Mutating a minibinder against a NIPSNAP domain protein

The target is a NIPSNAP domain-containing protein from Chloroflexota, or possibly one domain of it. Its site combines a helical surface bearing hydrophobic and acidic side chains with nearby strands and loops. A 94-residue minibinder meets it mainly through its second and third helices. All structures and binding outcomes here come from computational prediction rather than measurement.

Target sequence: MVGQLRIYTINNGMMENWLKLFNEVLIYKVLESGMEIQSAWVNEEKTKFIHIRTFNNKEEIEEIEAKFYGTDWWKENVDFIRSHHAHREIILIEPVMPS

Starting binder: MSEALRRVFKKMRGNGGLQRLILRFVRLFKGQLRYRLTNSGITEKELEKAIEIFLRSFLLQAKRRGWKVDVPDEELMEVFKEADREVREELRRQ

Folding the sequences together gives this model.
């Protein structure tokens, strides 16, 4: 199993709208594409949204991402989605504890 | 644990990975449903769609791991339907 630690810095005043979009729309699109979300968090200052996507292996990431980001839905919505983010950091991670 | 989840879990004996996978999906579903019910609400149609997405997602993840799921879709669907009832009952007690 491998993961992506995804850290989004959310534009000032947009966190509530972002969380609504994530919980009501994005999480279902992510699940439909074959990704799992292990957890999702906000920091104390409510300026960063942090979540972990998990995959069976590194090769699966490439396959699933090519499929998901190639969809008409993503292409039509990517600008709106990313308009909530001032910055996005993505770190490839591996588990060190049994799950 | 709901009766549907216990029955499904028992049928998955011999594959602890599959057992952990269904538990993760139920936990995530209950969290999402709790969010919806305490915020914007959820219609019956939206709930049916959410259950279908979670069921298909679970089956997809099992398939990607090479795991065979010898449980009828109807029985898996009942796991999520019971999870919905559990969340609603929990929130009524608050």
């Amino acid at each position: 199993m491998v993961g992506q630690l995804r850290i989004y810095t959310i534009n000032n005043g947009m966190m509530e709208n972002w969380l609504k979009l994530f919980n009501e729309v994005l999480i279902y699109k992510v699940l439909e594409s074959g990704m799992e979300i292990q957890s999702a968090w906000v920091n104390e200052e409510k300026t960063k949204f942090i979540h972990i996507r998990t995959f069976n292996n590194k090769e699966e990431i490439e396959e699933i991402e090519a499929k998901f980001y190639g969809t008409d839905w993503w292409k039509e919505n990517v600008d709106f989605i990313r308009s909530h983010h001032a910055h996005r950091e993505i770190i490839l991670i591996e588990p060190v504890m049994p799950s | 644990m709901s009766e549907a989840l216990r029955r499904v879990f028992k049928k998955m004996r011999g594959n602890g990975g599959l057992q952990r996978l269904i538990l993760r999906f139920v936990r995530l579903f209950k969290g999402q449903l709790r969010y919806r019910l305490t915020n914007s609400g959820i219609t019956e149609k939206e709930l049916e769609k959410a259950i279908e997405i979670f069921l298909r997602s679970f089956l997809l993840q099992a398939k990607r791991r090479g795991w065979k799921v010898d449980v009828p879709d109807e029985e898996l669907m009942e796991v999520f339907k019971e999870a919905d009832r559990e969340v609603r009952e929990e929130l009524r007690r608050q």

Each mutant is made from, and compared with, the working design, meaning the best so far. Mutations always refer to the binder.

The first mutant, R20E, L60K and R65K, has lower predicted affinity. Binder position 20 loses contact with target Ser99, and position 65 trades a salt bridge with target Glu36 for a hydrogen bond to target Asn56. The new Lys60 bonds to the backbone of target Glu32 but sits near target Lys67, where like charges may repel.

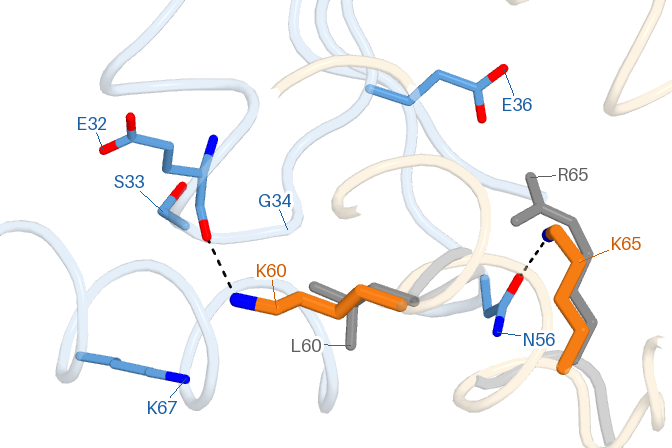
L60K and R65K near target Glu32, Glu36, Asn56 and Lys67, with old side chains gray, new ones orange and target residues blue. Only one of the repeated predictions is pictured each time, with dashes for its possible hydrogen bonds; only those that persist from model to model count as bonds in the text.

Pairing I53Y with Q61Y is strongly disfavored by the calculation. Binder Ile53 normally rests against target Tyr28 and Glu32, while binder Gln61 hydrogen-bonds to the backbone of target Gly34. Two bulky rings may not fit here, although the mutant cannot be placed reliably enough to tell.

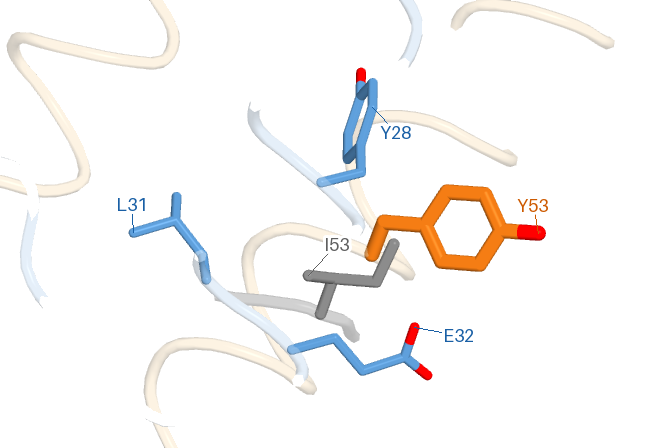
I53Y beside target Tyr28, Leu31 and Glu32.

R65P alone is predicted to impair binding severely, and no dependable complex emerges. Proline cannot make the arginine's salt bridge with target Glu36 and, lacking a backbone amide hydrogen, may also distort the binder's third helix.

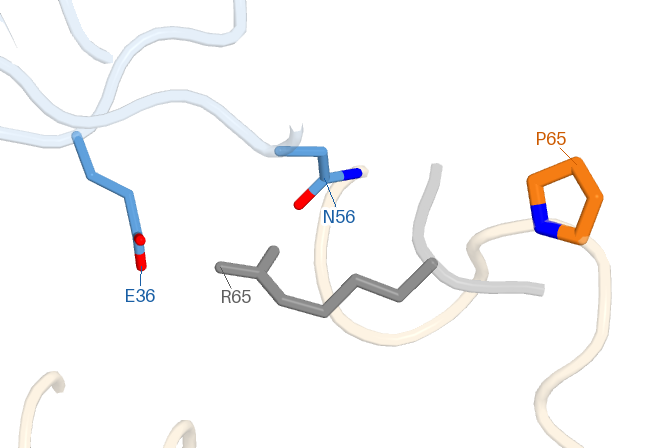
R65P laid onto the working design's pose, near target Glu36 and Asn56.

With Q32R, A50L and I53L, predicted affinity is far lower. Binder Arg32 adds hydrogen bonds to target Asn23, and both new leucines touch target Tyr28. However, binder Leu28 loses target Leu31, and binder Arg36 and Ser40 lose target Glu24. Larger side chains may gain local contacts by displacing their neighbors.

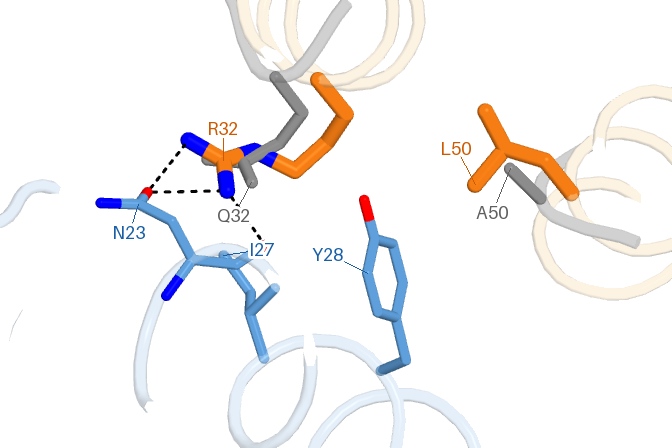
Q32R and A50L with target Asn23, Ile27 and Tyr28.

The charge reversal R64E is predicted to destabilize the complex greatly. Binder Arg64 forms salt bridges with target Glu60 and Glu63 and lies against target Ile64. Glutamate gives these up and puts a negative charge beside target Glu60, a likely source of repulsion.

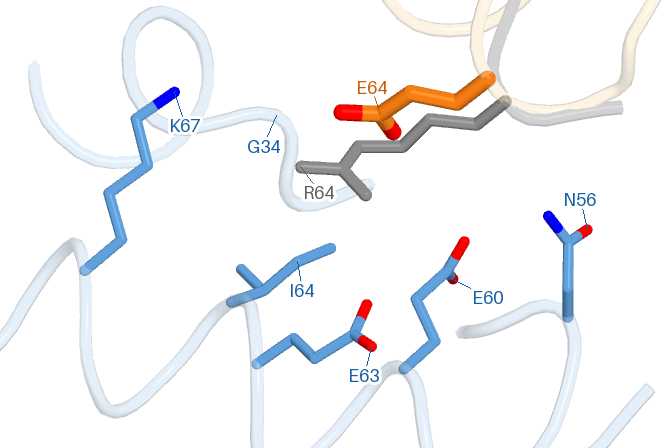
R64E among target Asn56, Glu60, Glu63 and Ile64.

Q61N is predicted to improve binding and enters the working design. Shorter by one methylene, the asparagine loses the hydrogen bond to the backbone of target Gly34 and only grazes that residue and target Glu36. The contacts do not explain the gain.

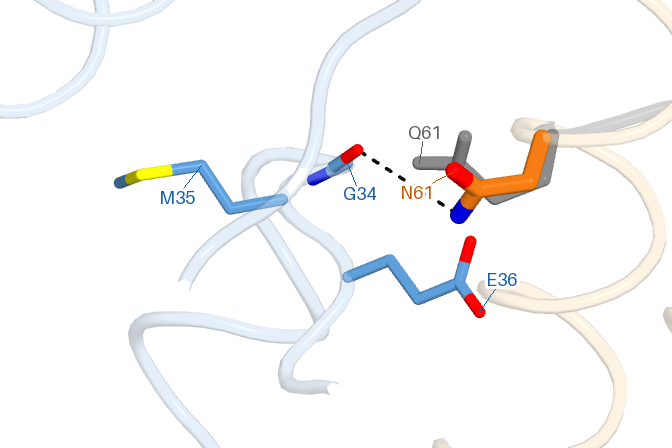
Q61N beside target Gly34, Met35 and Glu36.

Combining A50P and F54V gives much lower predicted affinity. Binder Phe54 lies against target Tyr28 and Leu31, whereas valine scarcely reaches the leucine. Binder Pro50 keeps contact with target Tyr28 but may strain its own helix, so either mutation could be responsible.

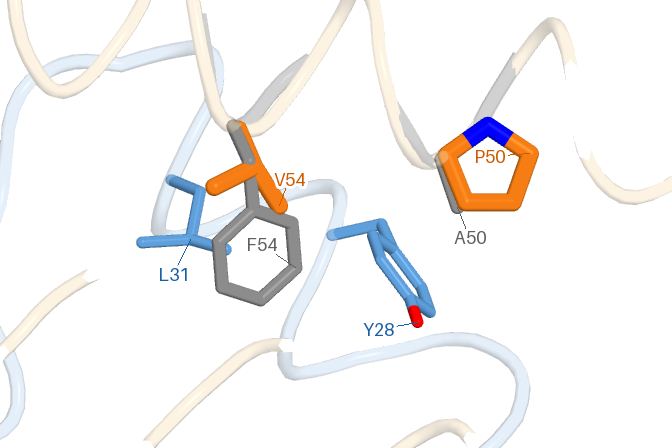
F54V and A50P facing target Tyr28 and Leu31.

Q32L, L60K and N61R together are strongly disfavored by the calculation, which finds no trustworthy arrangement for the complex. Leucine at binder position 32 cannot keep the side-chain hydrogen bond to target Asn23, but that loss cannot be separated from the effect of two added positive charges.

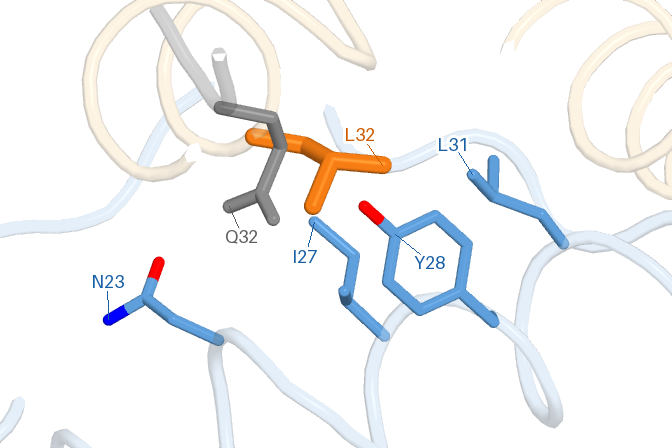
Q32L laid onto the working design's pose, near target Asn23, Ile27 and Tyr28.

R20Q, Y35H and R36K are predicted to impair binding sharply. Binder position 20 lets go of target Ser99. Binder His35 hydrogen-bonds to target Glu24 in place of the tyrosine's contact with target Asn23, while binder position 36 shifts from target Glu24 to Tyr28. Binder Ser40 also loses its bond to that glutamate, so even conservative substitutions can rearrange a polar network.

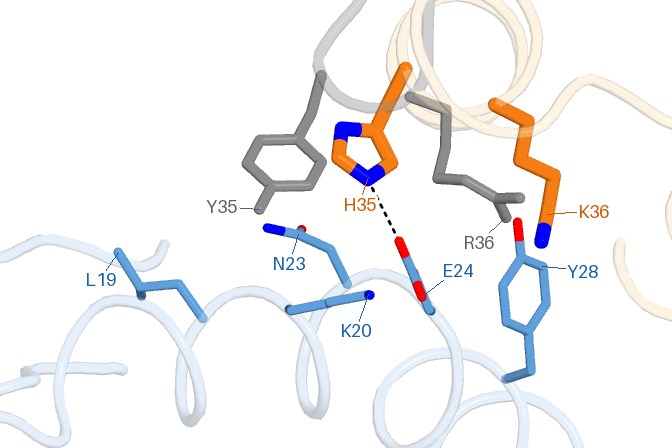
Y35H and R36K near target Asn23, Glu24 and Tyr28.

For R36H with I53N, predicted affinity is far lower, and the binder's placement is uncertain. Histidine may fall short of target Glu24, which the arginine touches, and polar asparagine probably replaces isoleucine poorly against target Tyr28.

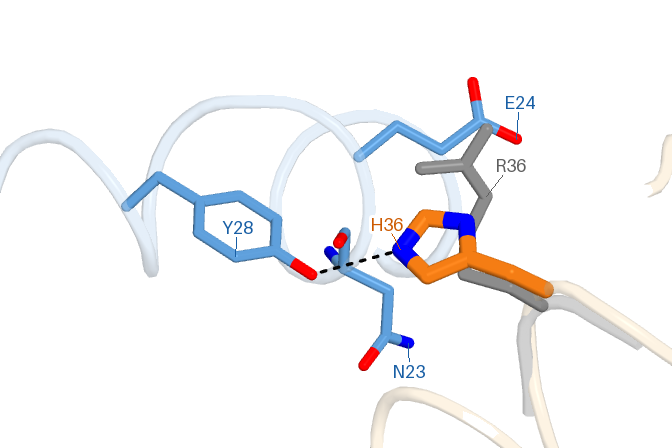
R36H beside target Asn23, Glu24 and Tyr28.

The pair F25H and L28V is favored by the calculation, and both are carried forward. Binder His25 touches target Glu36 as the phenylalanine does, and its polar ring may better suit an acidic neighbor. Binder Val28 gives up the leucine's packing against target Ile27 and Leu31 for glancing contacts. Elsewhere, binder Arg20 reaches target Pro98, while binder Arg24 and Arg36 gain hydrogen bonds to the target's Ser99 backbone and Tyr28, respectively.

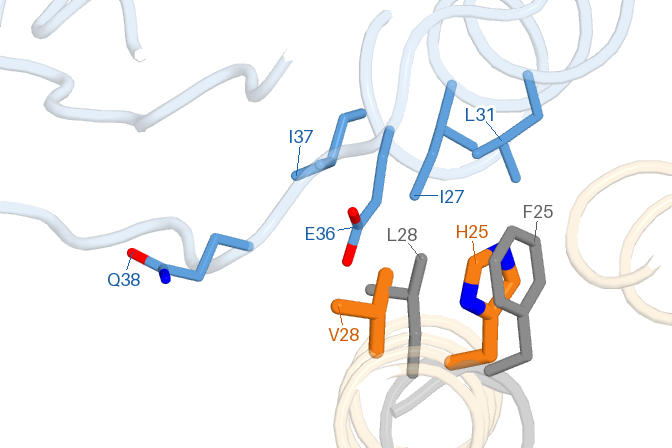
L28V and F25H with target Ile27, Leu31, Glu36 and Ile37.

Together, L21G, R24N and F54L are predicted to destabilize the complex substantially. Binder Asn24 lacks the arginine's salt bridge to target Glu36 and its bond to target Ser99. Binder Gly21 makes no lasting contact and may loosen the helix. Binder Leu54 still meets target Tyr28 and Leu31, making it a less obvious cause.

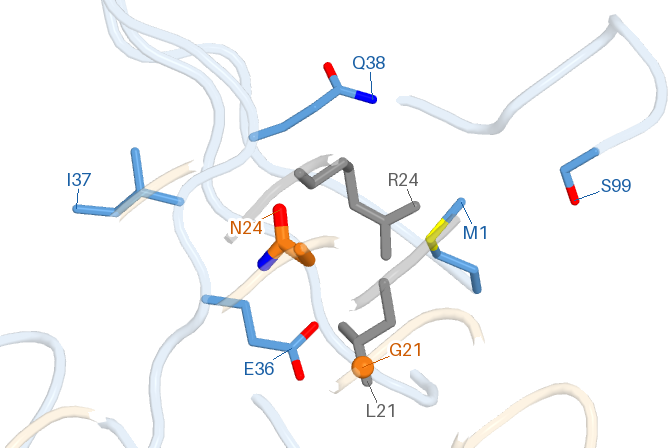
R24N and L21G near target Glu36, Gln38 and Ser99.

With V28F, A50F and R65K, predicted affinity is much lower. Both new rings find partners, binder Phe28 at target Ile27 and Leu31, and binder Phe50 at target Tyr28. Yet binder position 65 loses its salt bridge to target Glu36, and binder Arg20 and Arg24 lose target Pro98 and Ser99, respectively. The added packing apparently fails to compensate.

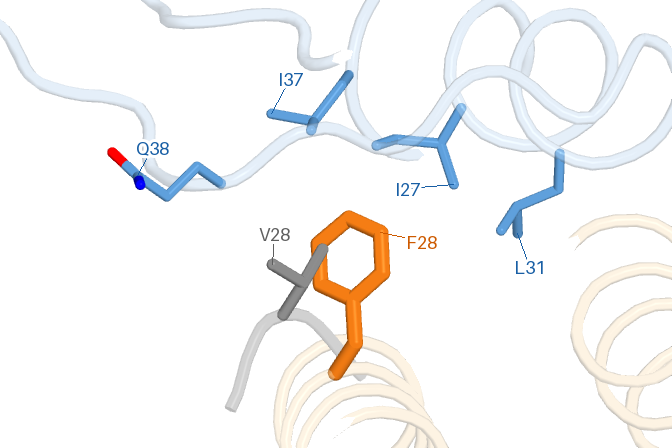
V28F among target Ile27, Leu31, Ile37 and Gln38.

R20L with Y35H is predicted to impair binding greatly. Binder Tyr35 spreads across target Leu19, Lys20 and Asn23 and hydrogen-bonds to the lysine's backbone, whereas the smaller histidine reaches only the asparagine. Binder Leu20 keeps target Ser99 but loses Pro98. Either shorter side chain may leave too little surface in contact.

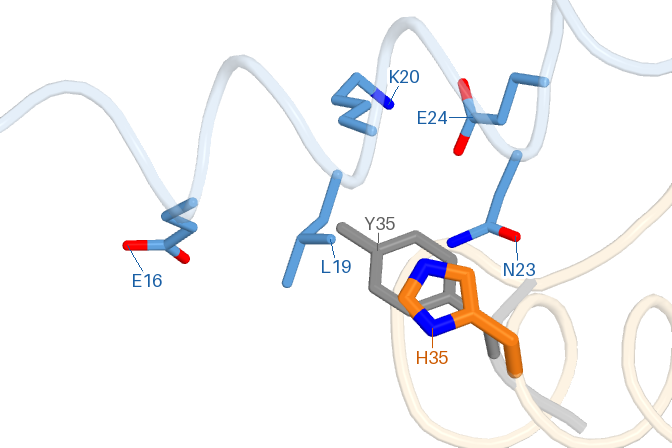
Y35H beside target Leu19, Lys20 and Asn23.

F9L, V28L and Q32N are predicted to stabilize the complex, and all join the working design. The restored binder Leu28 nestles against target Ile27, Leu31 and Ile37. Binder Asn32 keeps the glutamine's contacts with target Ile27 and Tyr28 and adds hydrogen bonds to the side chain and backbone of target Asn23. Either change could account for the gain, while binder position 9 has no persistent target contact before or after.

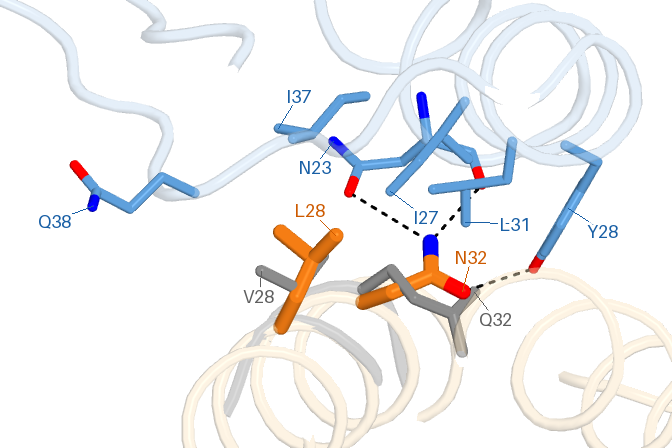
Q32N and V28L among target Asn23, Ile27, Tyr28, Leu31 and Ile37.

The combination of R24K, N32S and R65K is heavily disfavored by the calculation. Binder Lys24 keeps the arginine's charge but none of its contacts with target Glu36, Gln38 and Ser99. Binder Ser32 seems too short to bond to target Asn23 and Tyr28. Binder Lys65 retains the salt bridge to target Glu36 here, making the other two mutations likelier causes.

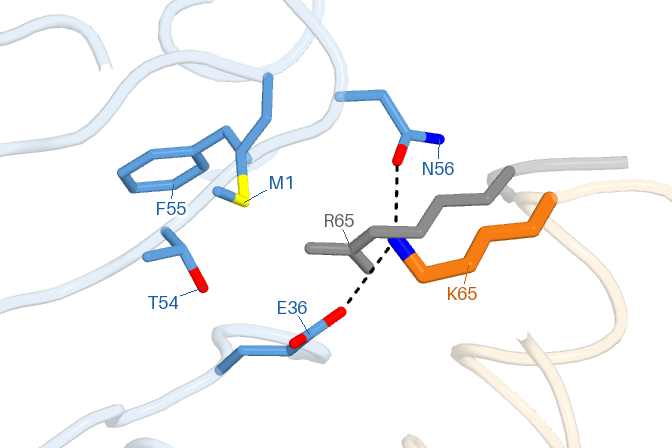
R65K near target Glu36, Thr54 and Asn56.

The best design overall differs from the start by F9L, F25H, Q32N and Q61N. Its predicted affinity is far higher, and its interface is modelled with confidence.

Final binder: MSEALRRVLKKMRGNGGLQRLILRHVRLFKGNLRYRLTNSGITEKELEKAIEIFLRSFLLNAKRRGWKVDVPDEELMEVFKEADREVREELRRQ

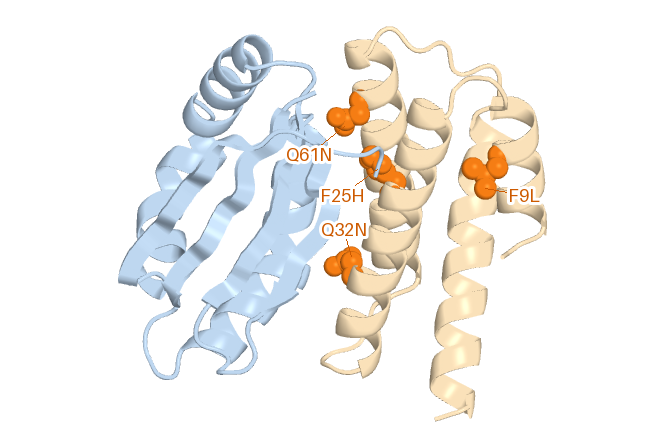
The whole final complex, with the target pale blue, the binder pale orange and the side chains that differ from the start as orange spheres.

The predictions favor a binder that covers target Ile27, Tyr28 and Leu31 with hydrophobic side chains, here Leu28, Ile53 and Phe54 beside a small Ala50. Next to this patch, they favor an amide at binder position 32 bonding to target Asn23 and Tyr28, a tyrosine at 35 spanning target Leu19, Lys20 and Asn23, and binder Arg36 and Ser40 meeting target Glu24.

Around that center, the predictions prefer arginine: at binder positions 24 and 65 for target Glu36, at 64 beside target Glu60, and at 20 against target Pro98 and Ser99. Asparagine is preferred to glutamine at binder position 61, and histidine is accommodated at 25. The clearest things to avoid are a negative charge at 64 and proline at 65, each tested alone. Combined mutations also caution against extra bulk at 50, 53 and 61, shortening Tyr35, and treating lysine as interchangeable with arginine.